Interviewer: The target is a DUF1653 domain-containing protein from Rhabditida.

Target sequence: MEQLQKAALKVLEEAKRDEELHSVACNMQKQPGRIYHLYQRKDGYRYFSLLCPDEWGKEEKRKEYVASYRLEPDRSWTPTSEIVKRDLQFRSLDAFLKQPPFKIE

Starting binder: SKELYEELEEILQEVAKEAKQLPAEIARAIIRRLGLVLFEFYQQNSSSSSEKEEIILALIKVMRIIDRVMAKVKAD

In silico complex, binder last:
């Protein structure tokens, strides 16, 4: 049961992260479905770019790189390493919830 | 068991409380992610039949919270 509580608290932590990610500097209008790469300079300044570290090809960008996220239509952010699993899991959950006792008509 | 049901109730109330402070789409995303956590526990091989029934009841409450949040979006 502590495992369930820990997992639920992680959902709240992810929501806080999502809110913080919307405040990160971005020179373009963010579009759902796009992947954005988060960078943080040594002074703490954070910004998004469409270019991943390999596309930059610079040591400084590799050092500044933090993580990559897909922006979802519901304004949440999904780490790119979790996209395939998360999409499959939600598809399965949505199918499960379309059956009784969750959906009664 | 009774302890599982009580713990699920506390988690649902805490998540719902936090979600009320946020825009409706973000609140929906939070509640859907909680549903995903519950579904993963439902699928565990170690979960007993009684624990699975309690998780189903929690998922029903998740669906009701989502409906309530979406009703607020419609009002806007």
């Amino acid at each position: 049961m502590e495992q369930l509580q820990k997992a639920a608290l992680k959902v709240l932590e992810e929501a806080k992260r999502d809110e913080e990610l919307h405040s990160v500097a971005c020179n373009m209008q963010k579009q759902p479905g796009r992947i954005y790469h988060l960078y943080q300079r040594k002074d703490g300044y954070r910004y998004f770019s469409l270019l991943c570290p390999d596309e930059w090809g610079k040591e400084e960008k590799r050092k500044e790189y933090v993580a990559s996220y897909r922006l979802e239509p519901d304004r949440s952010w999904t780490p790119t390493s979790e996209i395939v699993k998360r999409d499959l899991q939600f598809r399965s959950l949505d199918a499960f919830l379309k059956q009784p006792p969750f959906k009664i008509e | 068991s009774k302890e599982l049901y009580e713990e699920l109730e506390e988690i649902l109330q805490e998540v719902a409380k936090e979600a009320k402070q946020l825009p409706a789409e973000i609140a929906r995303a939070i509640i859907r992610r909680l549903g995903l956590v519950l579904f993963e526990f439902y699928q565990q091989n170690s979960s007993s039949s009684s624990e699975k029934e309690e998780i189903i009841l929690a998922l029903i409450k998740v669906m009701r919270i989502i409906d309530r949040v979406m009703a607020k979006v419609k009002a806007d």

Designer: Every structure and outcome here is a computational prediction, not a measurement.

Interviewer: The first trial puts Phe41Tyr and Ile60Phe into the binder. Is predicted binding lower or higher?

Designer: Lower, so the starting design remains the incumbent. Tyr41, in the binder's second helix, keeps the target's Leu4 but loses Gln3. Phe60, in the third helix, keeps the target's Phe102 but loses Pro101. Both larger side chains may fit less well, though their effects can't be separated.

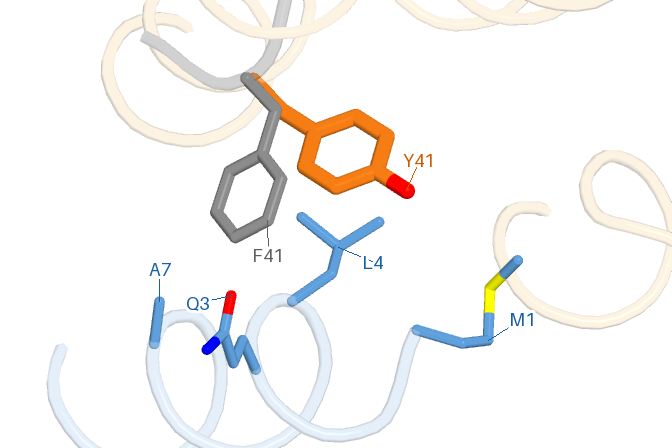
Phe41Tyr near the target's Met1, Gln3, Leu4 and Ala7, with the old side chain gray, the new one orange and target residues blue. These views use one predicted model apiece and draw its polar contacts as dashes; a bond that most other predictions lack is treated as absent in the text.

Interviewer: Tighter or looser after Glu14Lys and Leu22Phe?

Designer: Tighter, in the prediction, and both are carried forward. In the loop after the binder's first helix, Leu22 only grazes the target's Glu19, whereas Phe22 lies against Ala15, Lys16 and Glu19. The ring plausibly covers Ala15 and the hydrocarbon stems of its charged neighbors. Binder position 14 hardly reaches the target either way, though its charge reversal may contribute.

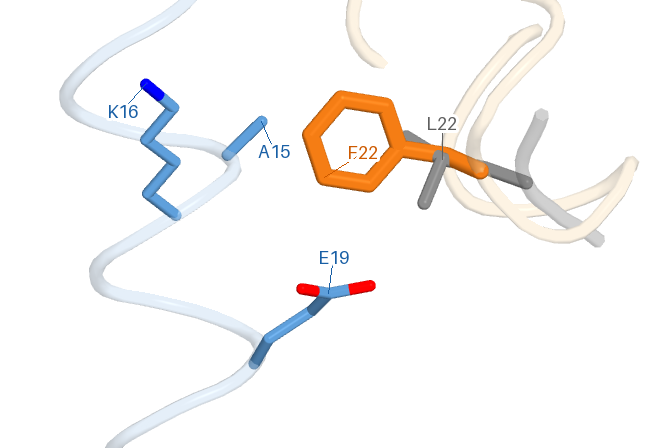
Leu22Phe with the target's Ala15, Lys16 and Glu19.

Interviewer: How do you rate Ile30Asn with Val37Ile?

Designer: The pair is predicted to hurt badly. In the second helix, the incumbent's Ile30 rests on the target's Val11, Leu12 and Ala15, while Asn30 keeps only Ala15. A polar amide probably suits that greasy patch poorly. Ile37 adds the target's Val11 to its Ala7 contact, but that doesn't rescue the variant.

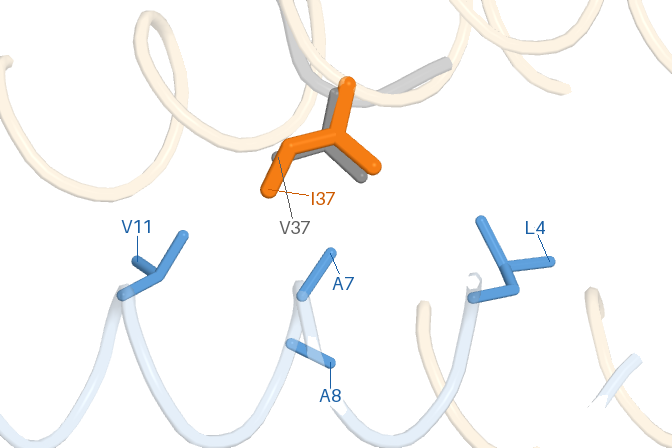
Val37Ile with the target's Leu4, Ala7, Ala8 and Val11.

Interviewer: Do Glu18Ile, Ile30Trp and Val37Trp make a weaker or stronger partner?

Designer: Far weaker, it appears, and the prediction can't place the binder reliably, so there are no new contacts to interpret. In the incumbent, Glu18 touches the target's Leu12, and Ile30 and Val37 fit against the same target helix. Tryptophans may be too bulky there.

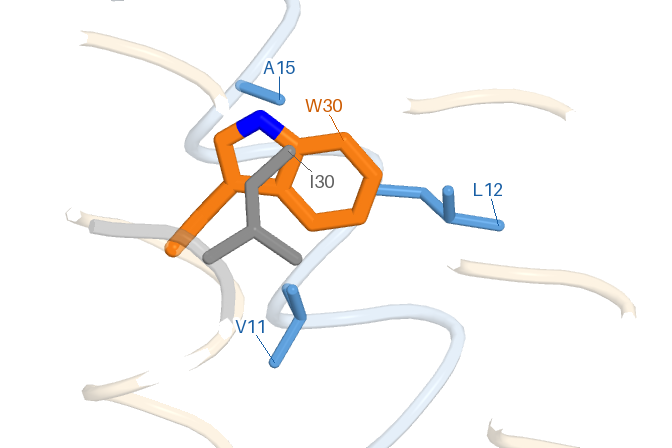
Ile30Trp with the target's Val11, Leu12 and Ala15.

Interviewer: Is binding lower or higher after Arg33Lys and Phe41Leu?

Designer: It is computed to be higher, and this becomes the incumbent. Lys33 retains the arginine's contact with the target's Val11 and its salt bridge to the target's Glu14. It gives up bonds to Asp18 and Ser76, but also no longer crowds the target's positive Arg86. Leu41 lets go of the target's Leu4, while the binder's Leu34 reaches Ala8. Less repulsion or easier helix packing could explain the gain.

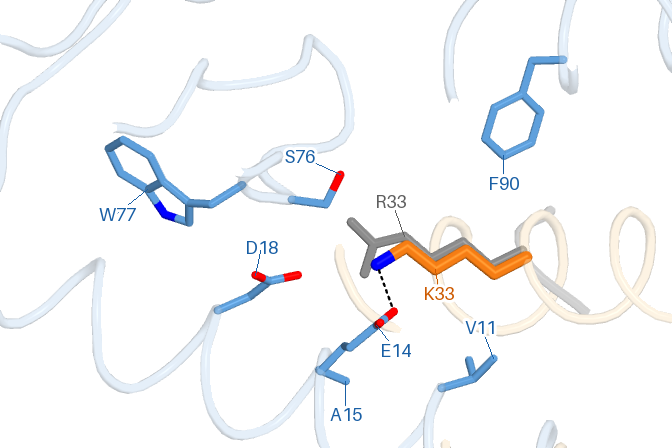
Arg33Lys with target residues including Val11, Glu14, Asp18 and Ser76.

Interviewer: Tighter or looser with Phe22Tyr, Ile56Leu and Met63Leu?

Designer: Looser, as modelled. Tyr22 loses the target's Lys16. In the third helix, Leu56 trades the target's Pro101 for Phe96, and Leu63 adds Phe102 alongside Leu97. The binder's Arg32 also loses its salt bridge to Asp94. The substitutions are conservative, and none stands out as the cause.

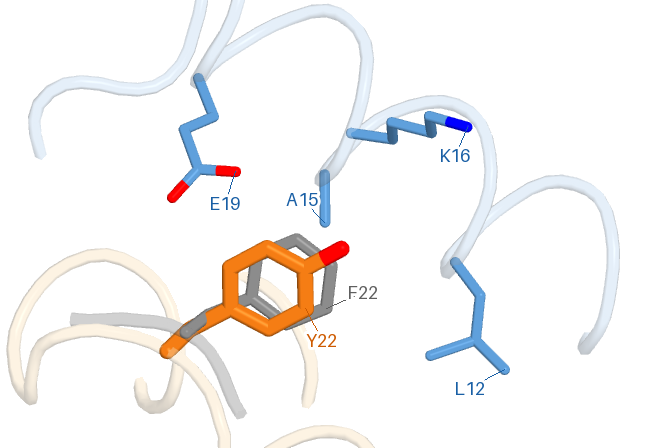
Phe22Tyr with the target's Leu12, Ala15, Lys16 and Glu19.

Interviewer: How would you rate Leu8Val, Glu25Asp and Ala29Phe?

Designer: They hurt a great deal, by the prediction. Val8, in the first helix, loses the target's Met1. Asp25 shifts from the target's Arg75 to Asp74, an acid beside an acid. Phe29 extends from Asp74 to Ser76 and Phe90, but the binder's Ile26 comes off Ala15 and Glu19. The ring may wedge that end of the helix away.

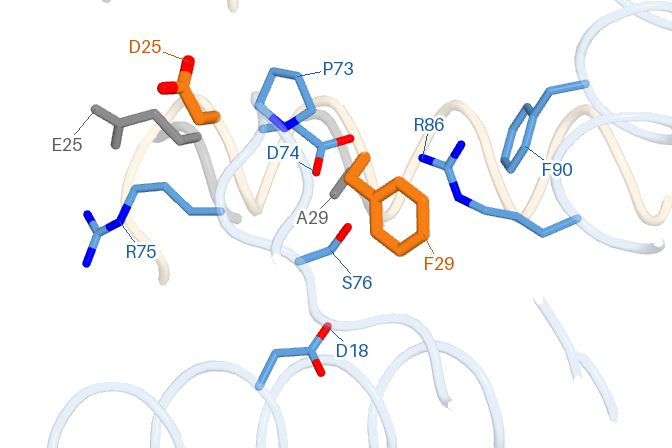
Ala29Phe and Glu25Asp with target residues including Asp74, Arg75, Ser76 and Phe90.

Interviewer: Is the Glu3Lys and Val15Ala variant a weaker or stronger partner?

Designer: Weaker, it appears. Binder position 3 has no lasting contact with either charge. Val15, in the first helix, touches the target's Leu12, and alanine falls short of it. That lost hydrophobic contact is the likelier cause.

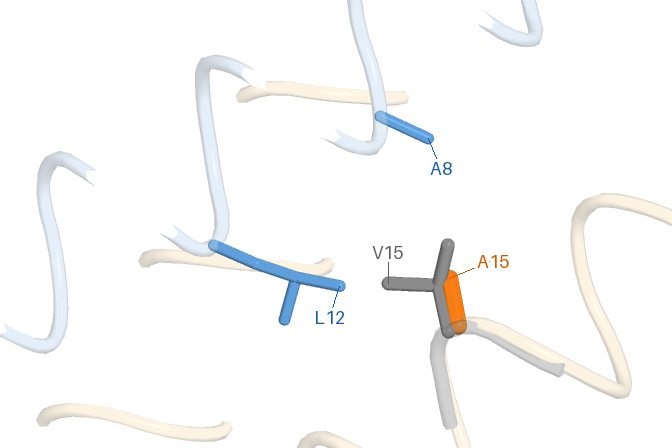
Val15Ala with the target's Ala8 and Leu12.

Interviewer: Lower or higher binding after Ala29Gly and Lys33Glu?

Designer: Predicted binding is much lower. Glu33 still touches the target's Val11 and gains Phe90, but the salt bridge to the target's Glu14 becomes a meeting of negative charges. Gly29 scarcely reaches the target's Asp74, and glycine tends to destabilize helices. Both could be costly.

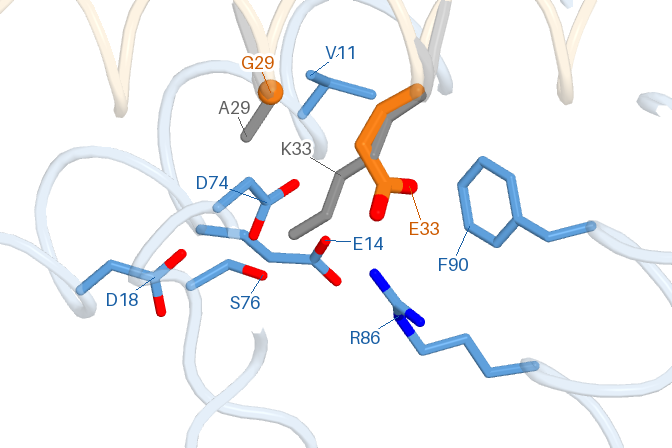
Lys33Glu and Ala29Gly with target residues including Val11, Glu14, Asp74 and Phe90.

Interviewer: Tighter or looser after Glu40Gln and Leu59Lys?

Designer: Much looser, computationally. Gln40 loses the hydrogen bond that glutamate makes to the target's Gln89. Leu59 sits against the target's Phe96 and Phe102; lysine keeps Phe96 but leaves Phe102 and hydrogen-bonds to Gln99. That bond is probably poor compensation for putting a charge in an aromatic patch.

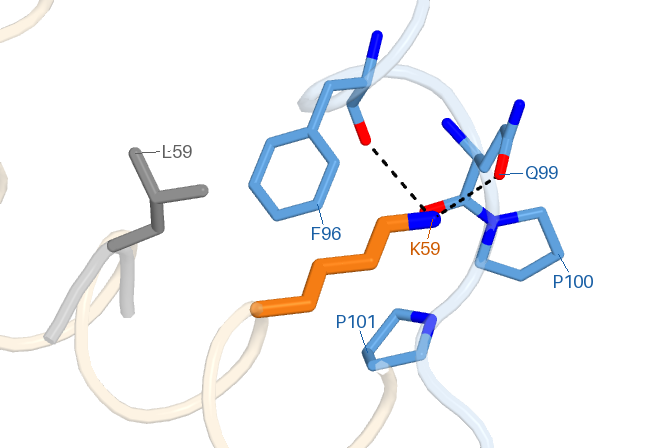
Leu59Lys with the target's Phe96, Gln99, Pro100 and Pro101, the old binder overlaid on the new pose.

Interviewer: Do Leu4Asp and Tyr42Thr help or hurt?

Designer: They are expected to hurt severely. The binder's Leu4 lies against the target's Met1, and its Tyr42 against Phe96. The replacements only brush those partners. Shorter, polar side chains presumably leave hydrophobic surface uncovered at both sites.

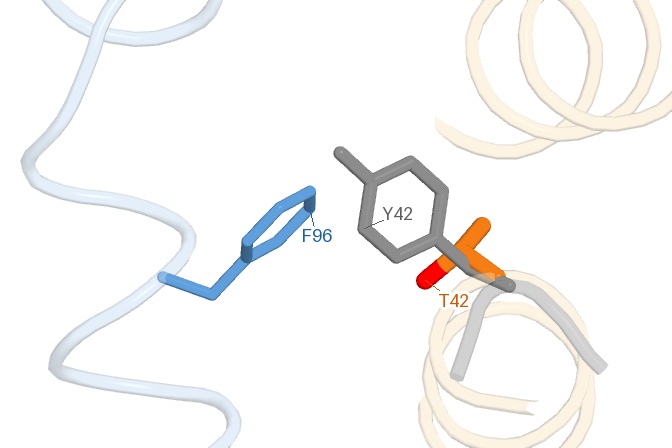
Tyr42Thr with the target's Phe96.

Interviewer: Weaker or stronger with Ile11His, Phe39Met and Leu59Ile?

Designer: Far weaker, it seems. His11 hydrogen-bonds to the target's Gln5 but gives up isoleucine's contact with the target's Leu4. Met39 meets Ser92, Leu93 and Phe96 just as phenylalanine does, though without a rigid, flat ring. Ile59 keeps the target's Phe102 and loses Phe96. I suspect poorer hydrophobic packing overall.

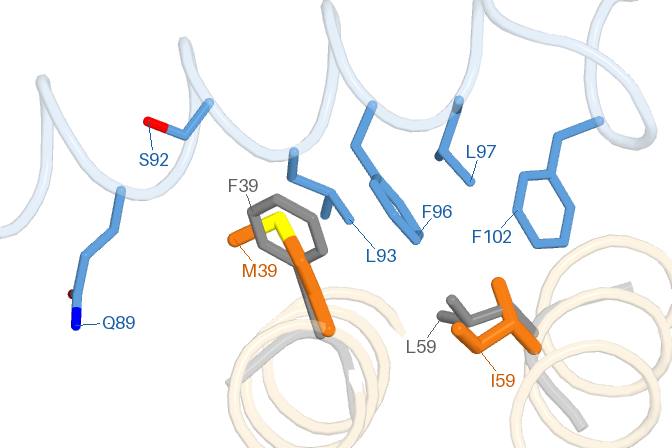
Phe39Met and Leu59Ile with target residues including Ser92, Leu93, Phe96 and Phe102.

Interviewer: Is binding lower or higher after Ala29Val, Gly35Met and Ser49Pro?

Designer: Higher, the prediction says, and all three join the incumbent. Val29 keeps the target's Asp74 and adds Ser76, perhaps filling space without phenylalanine's bulk. Met35 only skims the target's Leu93 and Leu97, but replacing glycine may steady the second helix. Position 49, near the start of the third helix, stays clear of the target. Some contacts fade, including binder Leu59 with Phe96, so contacts alone don't explain the gain.

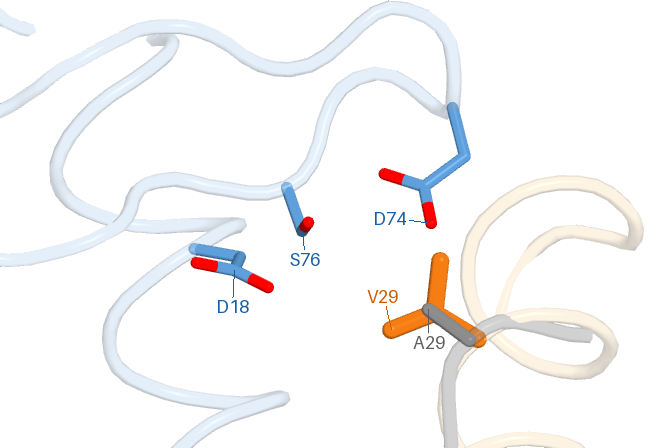
Ala29Val with the target's Asp18, Asp74 and Ser76.

Interviewer: Tighter or looser after Leu4Ile and Arg32Asp?

Designer: Looser, as predicted structures go. Ile4 restores a contact with the target's Met1 that this incumbent lacks. Arg32, although near the target's positive Arg86, lies on Phe90 and forms a salt bridge with Asp94. Asp32 loses both and sits near the target's negative Asp74, which probably outweighs the gain.

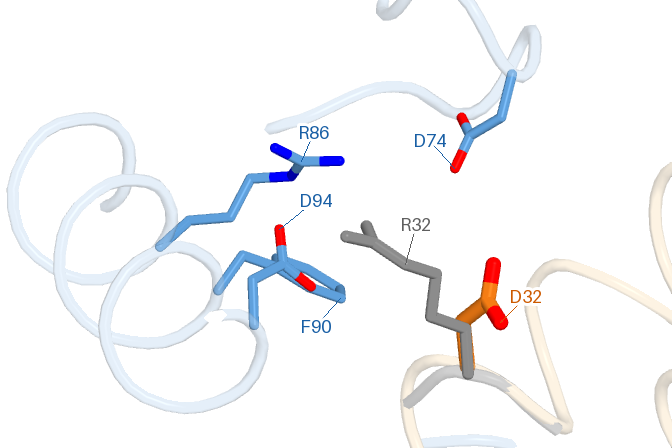
Arg32Asp with the target's Asp74, Arg86, Phe90 and Asp94.

Interviewer: What is your rating of Val37Asn with Ile56Leu?

Designer: They hurt greatly in the model. Asn37 still touches the target's Ala7, but brings a polar group to a nonpolar surface. Leu56 keeps the target's Phe102 and loses Pro101. This trial alone can't divide the blame.

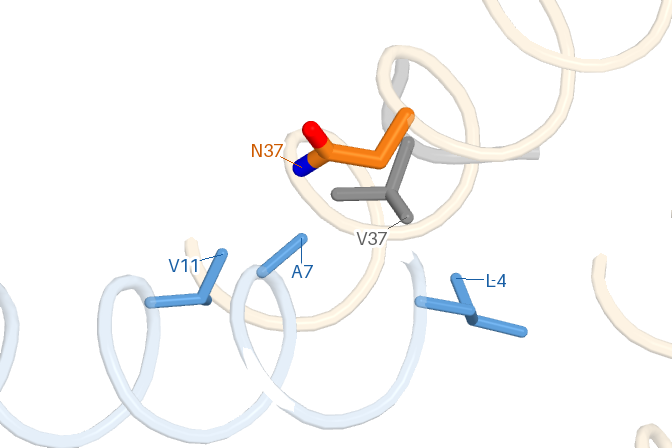
Val37Asn with the target's Leu4, Ala7 and Val11.

Interviewer: Do Ala16Leu, Ile56Leu and Met63Arg give a weaker or stronger partner?

Designer: Apparently neither, so the incumbent stays. Binder position 16 remains away from the target, and Leu56 again loses Pro101. Arg63 keeps methionine's contact with the target's Phe102 and adds Ile104, plausibly through its long stem. Unless the other mutations mask a cost, Ile56Leu is tolerable, which points to Val37Asn in the previous trial.

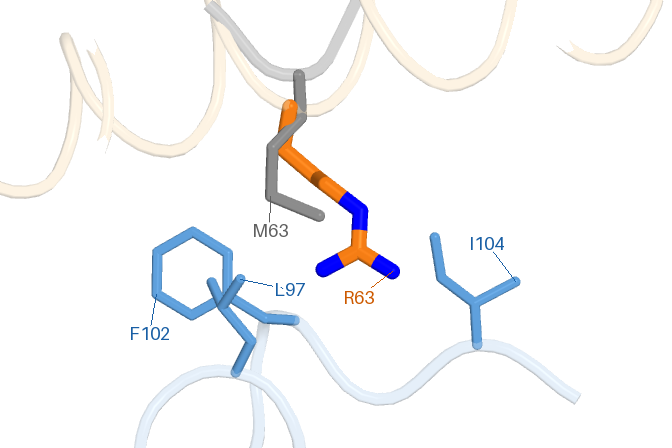
Met63Arg with the target's Leu97, Phe102 and Ile104.

Interviewer: Lower or higher binding with Leu8Val, Val15Ala and Met63Arg?

Designer: Much lower, by computation. Arg63 touches the target's Ile104 and hydrogen-bonds to the backbone of Phe102. Val8 makes firmer contact with the target's Leu4 than leucine does, and position 15 is marginal before and after. The contacts don't explain the drop. Since Met63Arg just appeared in a neutral variant, I suspect the smaller side chains at 8 and 15 undermine the binder's own packing.

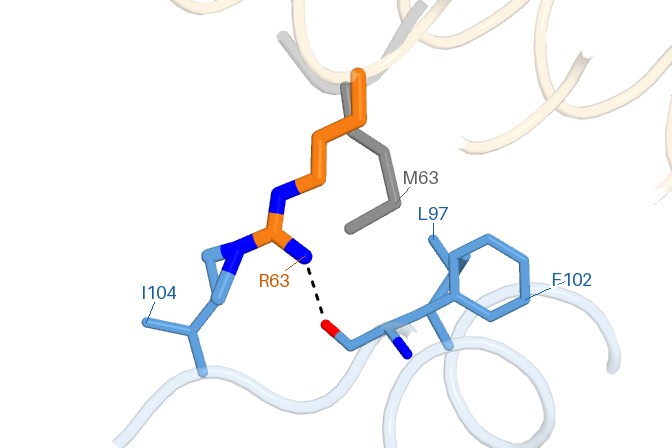
Met63Arg in this variant, with the target's Leu97, Phe102 and Ile104.

Interviewer: Which design comes out best overall?

Designer: The one carrying Glu14Lys, Leu22Phe, Ala29Val, Arg33Lys, Gly35Met, Phe41Leu and Ser49Pro. It is predicted to bind far better than the starting design, with a confidently modelled interface.

Its sequence is: SKELYEELEEILQKVAKEAKQFPAEIARVIIRKLMLVLFELYQQNSSSPSEKEEIILALIKVMRIIDRVMAKVKAD

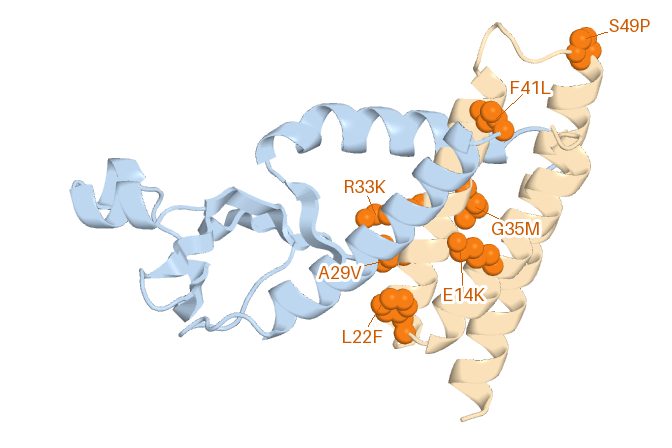
The final complex, with the target pale blue, the binder pale orange and the side chains that differ from the start as orange spheres.

Interviewer: What does this target want from a binder?

Designer: The predictions favor hydrophobic coverage of two surfaces, with matched charges between them. Along the target's first helix, from Leu4 to Glu19, they favor the binder's Ile11, Ile30 and Val37, with Phe22 at the far end. On the target's Leu93, Phe96 and Phe102, they favor Leu36, the rings of Phe39 and Tyr42, and aliphatic residues at 56, 59 and 60.

Between those surfaces, they favor positive side chains at binder positions 32 and 33, facing the target's Asp94 and Glu14, and a modest one such as valine at 29. Position 63 seems more forgiving.

They disfavor acids at 32 or 33, polar residues at 11, 30, 37, 42 or 59, large rings at 29, 30 or 37, and shrinking 8 or 15. Because every trial combines mutations, these preferences for individual positions remain inferences.